# Tuning a nanobody against a glutaredoxin domain-containing protein

The target is a glutaredoxin domain-containing protein from Oceanobacillus.

Target sequence: MDNYDVIIYVSDNNQYCTKVVNLVKKYDVTYKIKNVTQNRDYMTEMQKKGVYGTPAMFVKGEKLSILGFQKERIHHTLRKVEN

Starting nanobody, numbered sequentially along the chain: QVQLQESGGGLVMTGGSLRLSCAVSGRSVSSLSVAWFRQAPGKEREFVSGMNAEGDKKYSADSVKDRFTISRDKTKNTVYLQMNSLKPEDTAVYYCAANRTADPSSPEDEKEYNYWGQGTQVTVSS

Predicted starting complex, target first:
């Protein structure tokens, strides 16, 4: 059961991860950042969801994850769920 | 929208105890990182205690570390600050604050926090 509107899987030294996190901060959504470089359990967790790269963003109520820095797709998705 | 409302402030004697409450509405308290700040007259607002959204990391300012305890009740959607062994130096307006990120990078920095209550006065008399 997810307590957060957004879960973002990130890795170290990846500027696209930074760009996704900074974009998410602009919306009134709650979010958890899961760093797969720093925690191998997060890597396993992400792979069980069928995703093998970062950044990967999962949004509550959305069926598909958003892979990479897809600015317009992120914007439209977050506008639907922000408080 | 998230709203925070503090209560439980008042006048207490030195050495006494007081518990502050912060009612959270609009979102589950389990989805927010939370903190207490305080501001004494003529001073800058300072961090008191905080807790991440999972509840497994707690932070306290050195001046209150062994005397104040942050906690929460998920059923009541409320954050608490238990204040023991109160001193006149603890006199301040106490603010509840919350952040949309589950794990703040700088939990002591008030700029990290997106939502704020209006504050409750605590006065410790000698």
């Amino acid at each position: 059961m997810d307590n957060y509107d957004v879960i973002i899987y990130v890795s170290d030294n990846n500027q696209y991860c930074t760009k996704v996190v900074n974009l998410v901060k602009k919306y009134d959504v709650t979010y958890k950042i899961k760093n797969v470089t720093q925690n191998r359990d997060y890597m396993t967790e992400m792979q069980k969801k069928g995703v093998y790269g970062t950044p990967a963003m999962f949004v509550k109520g959305e069926k598909l994850s958003i892979l990479g820095f897809q600015k317009e797709r992120i914007h439209h998705t977050l506008r639907k769920v922000e408080n | 929208q998230v709203q925070l409302q503090e209560s439980g402030g008042g006048l207490v004697m030195t050495g006494g105890s007081l518990r502050l409450s912060c009612a959270v509405s609009g979102r589950s308290v389990s989805s927010l990182s939370v903190a207490w700040f305080r501001q004494a007259p003529g001073k800058e607002r300072e961090f008191v205690s905080g807790m991440n959204a999972e509840g497994d990391k707690k932070y306290s300012a050195d001046s209150v570390k062994d005397r104040f305890t942050i906690s929460r009740d998920k059923t009541k959607n409320t954050v608490y600050l238990q204040m023991n062994s109160l001193k006149p130096e603890d006199t301040a307006v106490y603010y509840c604050a919350a952040n949309r990120t589950a794990d703040p990078s700088s939990p002591e920095d008030e700029k990290e926090y997106n939502y704020w209550g209006q504050g409750t006065q605590v006065t410790v008399s000698s």

All structures and binding effects here are computed predictions, and none has been measured.

## 1. S31T and R100W

In the nanobody's CDR1, S31 rests against target N3 and T30. In CDR3, R100 touches target D28 and V29, hydrogen-bonds to the backbone of K25 and Y27, and pairs backbones with Y31.

Predicted affinity falls sharply, and the starting design remains the baseline. The candidate cannot be placed reliably on the target. The bulky tryptophan may fit poorly, but either swap could be responsible.

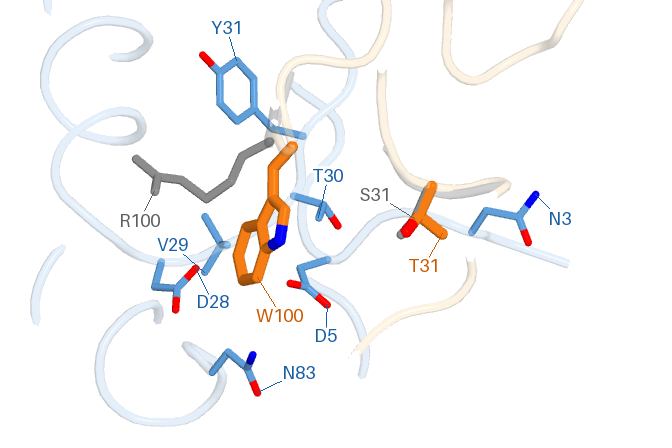
S31T and R100W overlaid on the baseline's pose, with old side chains gray, new ones orange, and target residues including N3, D28, T30 and Y31 blue. Here and below, any dashes link polar atoms that lie close in one sampled model; the discussion ignores those that don't recur across predictions.

## 2. R27K and L32F

Both swaps lie in CDR1. R27 forms a salt bridge with target D5, hydrogen-bonds to the D28 backbone, and touches T30 and N83. Binder L32 only grazes target T30.

Computed binding goes up, making this candidate the baseline. K27 keeps just the D5 salt bridge and the T30 contact, while F32 settles against T30. Binder S31 trades its T30 contact for a hydrogen bond to the target's N3 backbone, and R100 loses its bond to target Y27. The aromatic ring may cover T30 better than leucine, though neither swap is tested alone.

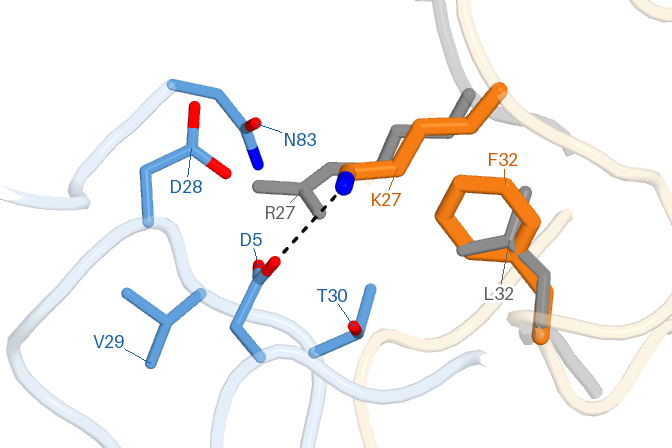
R27K and L32F with target D5, D28, T30 and N83.

## 3. K57R

K57, in CDR2, has no lasting contact with the target.

Predicted affinity is essentially unchanged, and the baseline stays. Arginine makes no steady contact either, so this exchange of positive side chains probably has little to act on.

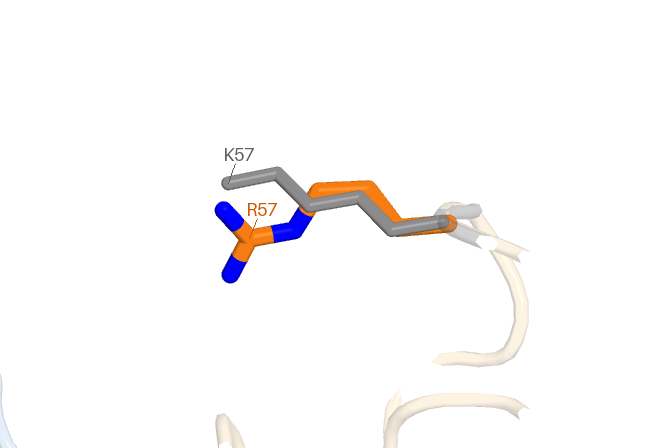
K57R, with no target residue near enough to draw.

## 4. T101M and K111S

In CDR3, T101 lies against target Y31, while K111 has no regular partner on the target.

The result is a predicted gain, and both swaps enter the baseline. M101 still meets Y31, and S111 remains unengaged. Binder R100 regains its bond to the target's Y27 backbone and adds contacts with T30 and Y31. Flexible, nonpolar methionine may suit the tyrosine ring, but removing the charge at binder position 111 could also contribute.

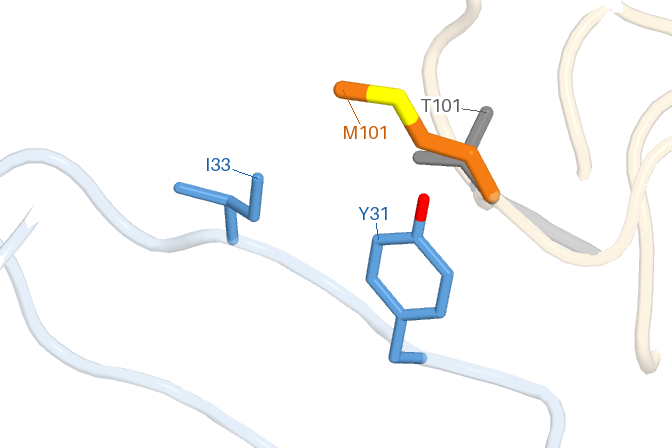
T101M with target Y31 and I33.

## 5. K57R

This CDR2 swap returns on the updated baseline, where K57 still has no steady target contact.

Computed binding holds about level, so lysine stays. R57 finds no partner, and binder R100 loses its side contact with target Y31 at no evident cost.

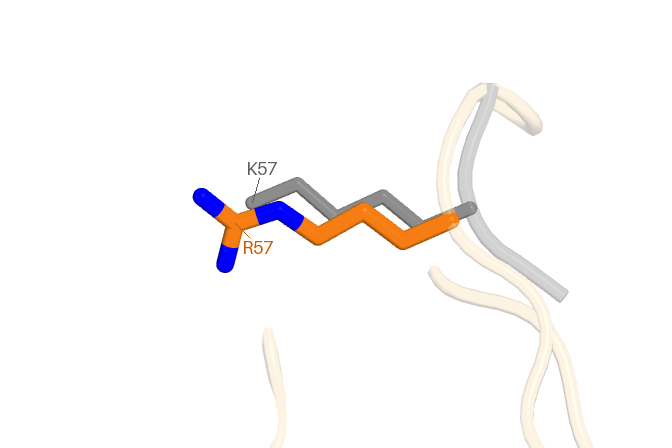
K57R, with no target residue within drawing range.

## 6. K57R and S105T

K57R now comes with S105T in CDR3. Neither original residue consistently touches the target.

There is no clear predicted gain or loss, and neither swap is kept. The new side chains also lack steady contacts, which probably explains their small influence.

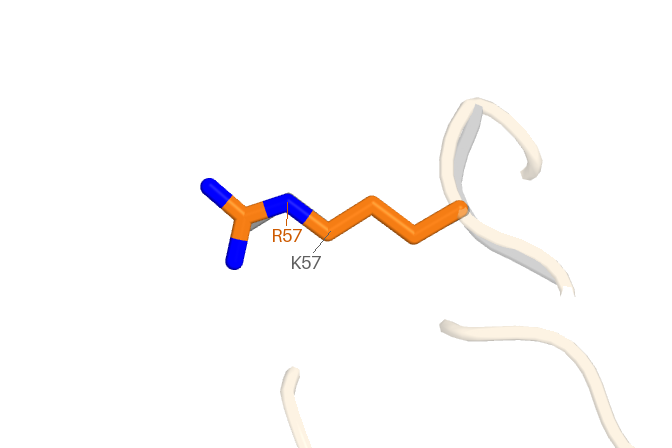
The K57R swap, with no target residue close enough to show.

## 7. S30E

S30, in CDR1, sits against target N3.

Predicted affinity hardly moves, leaving the baseline in place. E30 only brushes target N3 and Y4. Its charge gains no salt bridge, so the longer side chain appears to add little.

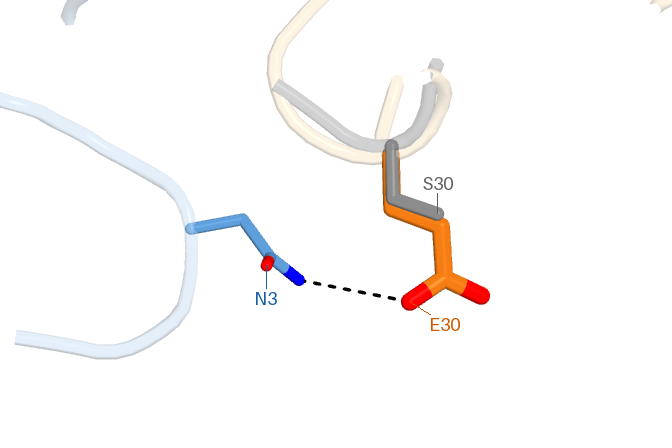
S30E beside target N3.

## 8. R100N

In the baseline's CDR3, R100 runs along target D28 through Y31. It forms a salt bridge with D28, hydrogen-bonds to the backbone of K25 and Y27, and pairs backbones with Y31.

The swap is predicted to stabilize the complex and joins the baseline. N100 gives up the K25 and Y27 bonds and replaces the salt bridge with a hydrogen bond to D28. It keeps the backbone pairing and the contacts with V29, T30 and Y31. Elsewhere, binder S31 regains target T30, and binder Y115 gains a hydrogen bond to target N83. The compact amide may fit this loop more easily and have less freedom to lose on binding than arginine.

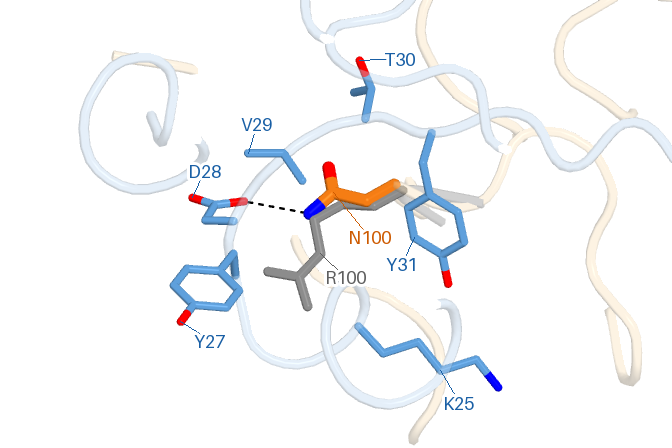
R100N with target K25 and Y27 through Y31.

## 9. Y115I

Y115, at the end of CDR3, hydrogen-bonds to target D28 and N83.

A large predicted loss follows, and tyrosine is retained. I115 makes no steady contact with the target. Isoleucine is shorter and has no hydroxyl, so the missing hydrogen bonds are the likely cause.

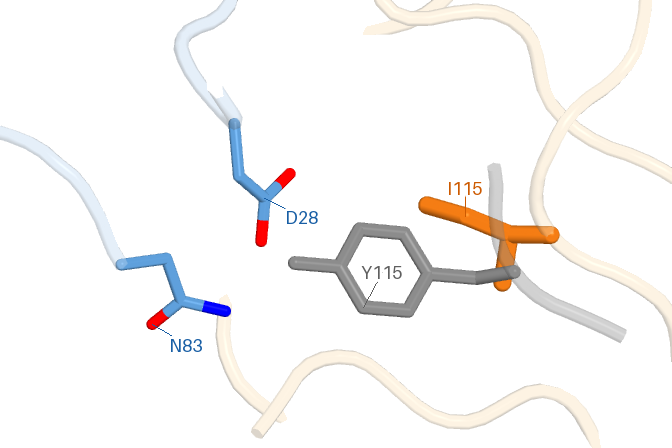
Y115I with target D28 and N83.

## 10. E54F and M101E

E54 in CDR2 hydrogen-bonds to target Y4, and M101 in CDR3 leans on target Y31.

Computed binding goes down steeply, and the baseline stands. No dependable arrangement of the complex emerges. Phenylalanine cannot reproduce the glutamate's hydrogen bond, and E101 would put a charge against an aromatic ring. Either could matter.

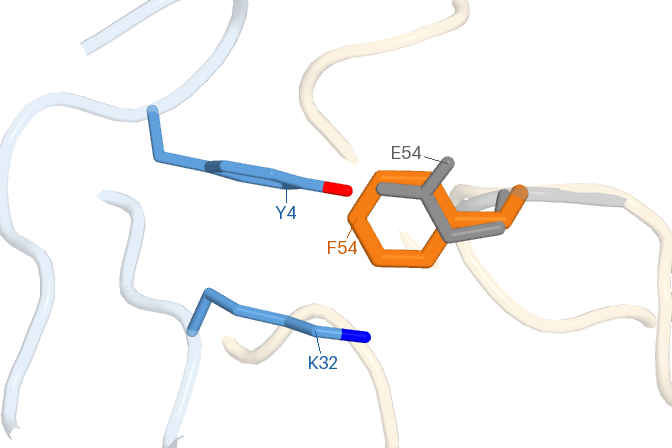
E54F overlaid on the baseline's pose, with target Y4 and K32.

## 11. N100V and M101I

In CDR3, N100 hydrogen-bonds to target D28 and lies along V29 through Y31. Its neighbour M101 also touches target Y31.

This pair is predicted to destabilize the complex greatly and is dropped. The modelled placement is too uncertain to read contacts from. Valine lacks the amide that bonds to D28, and adjacent beta-branched residues might disturb the backbone pairing, but their effects cannot be separated.

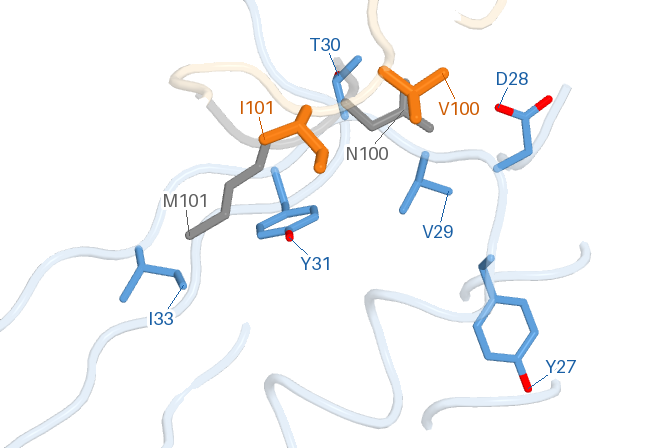
N100V and M101I with target Y27 through Y31 and I33.

## 12. A53Y

The small CDR2 residue A53 nestles against target Y4.

Predicted affinity falls a long way, so alanine stays. Y53 still touches Y4, while binder M101 gains target I33 and binder S31 loses target T30. These modest shifts do not explain so large a loss, though the ring may be too big for the site.

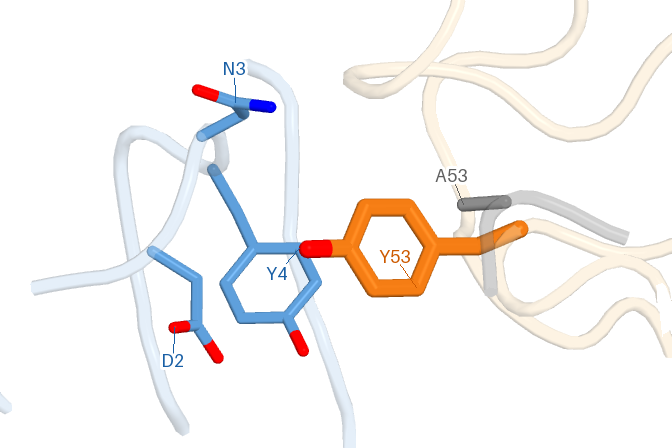
A53Y with target D2, N3 and Y4.

## 13. E54W and N100D

Both old residues make hydrogen bonds: E54 in CDR2 to target Y4, and N100 in CDR3 to target D28.

The candidate shows a heavy predicted loss and is set aside. Its position on the target is unresolved. Aspartate resembles asparagine in shape but could repel D28, while tryptophan replaces the carboxylate facing Y4 with a large ring. Neither swap can be singled out.

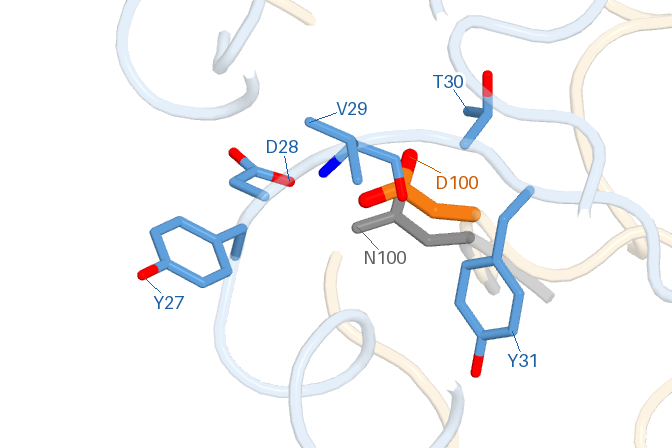
N100D overlaid on the baseline's pose, with target Y27 through Y31.

## 14. S31H

S31, in CDR1, hydrogen-bonds to the target's N3 backbone and touches T30.

Computed binding goes down, and serine is kept. H31 preserves those interactions, adds packing against N3 and hydrogen-bonds to T30. Binder S30 also gains a bond to N3, but binder E54 now sits near the like-charged target D2. That repulsion, or the strain of fitting a ring, may outweigh the added contacts.

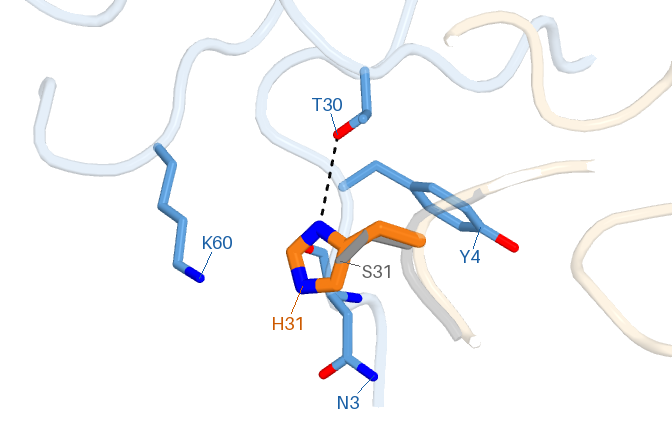
S31H with target N3, Y4, T30 and K60.

## 15. N100Q and D103H

Within CDR3, N100 bonds to target D28 and the Y31 backbone, and D103 forms a salt bridge with target K32.

Predicted affinity falls far below the baseline, which is retained. The model offers no trustworthy view of the new contacts. Glutamine's extra length may misplace the amide, and a mostly neutral histidine cannot replace the negative charge facing K32. Either or both could account for the loss.

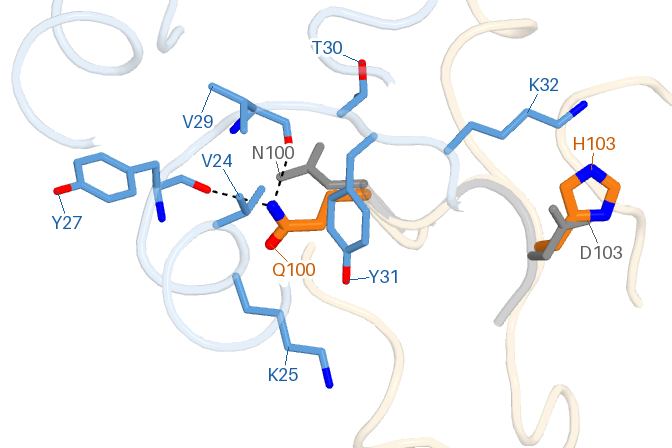
N100Q and D103H with target residues including V29, T30, Y31 and K32.

## 16. A102I

A102, in CDR3, touches target Y4 and K32 and pairs backbones with Y31.

The swap is predicted to destabilize the complex severely and is not adopted. I102 keeps those contacts and also presses against Y31. Binder M101 reaches target I33, and binder E112 gains a salt bridge with target K25. However, binder K27 and S31 lose target T30, and binder A53 loses target Y4. The larger side chain may wedge CDR1 and CDR2 away from the surface.

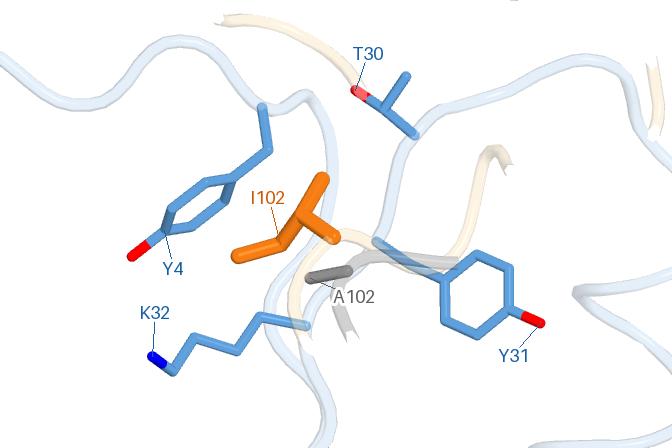
A102I with target Y4, T30, Y31 and K32.

## The final design

The best design overall is candidate 8, which carries R27K, L32F, R100N, T101M and K111S. Its predicted affinity is far above that of the start, and its interface is modelled with confidence.

Final sequence: QVQLQESGGGLVMTGGSLRLSCAVSGKSVSSFSVAWFRQAPGKEREFVSGMNAEGDKKYSADSVKDRFTISRDKTKNTVYLQMNSLKPEDTAVYYCAANNMADPSSPEDESEYNYWGQGTQVTVSS

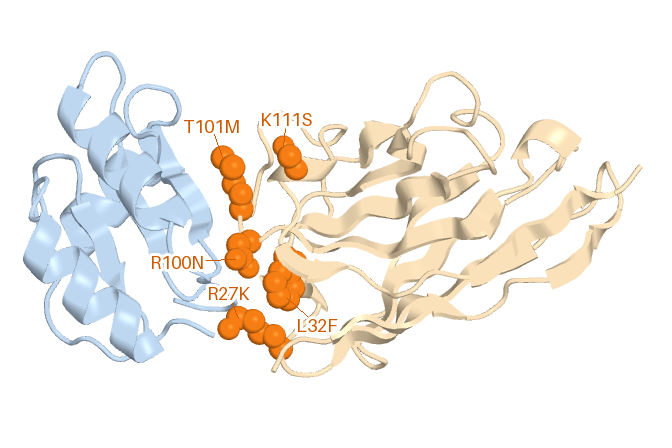
The whole final complex, with the target pale blue, the binder pale orange, and side chains that differ from the start as orange spheres.

## What this target wants from a binder

The predictions favor a CDR3 whose backbone pairs with the target strand at Y31 through binder positions 100 and 102. Asparagine suits 100, where it bonds to target D28, and a small alanine suits 102. The favored design also has methionine at 101 against target Y31, an acidic residue at 103 facing target K32, and tyrosine at 115 bonding to target D28 and N83.

In CDR1, the preferred combination is a positive residue at 27 for target D5, serine at 31 for target N3, and phenylalanine at 32 over target T30. CDR2 meets target Y4 with alanine at 53 and a hydrogen-bonding glutamate at 54. The preferences at 27, 32, 54, 101 and 103 are less certain because they rest on paired swaps.

The predictions argue against added bulk at binder positions 31, 53 and 102, even when it creates contacts, and against removing the hydrogen bonds of Y115. The swaps tried at 30, 57 and 105 offer no clear predicted benefit.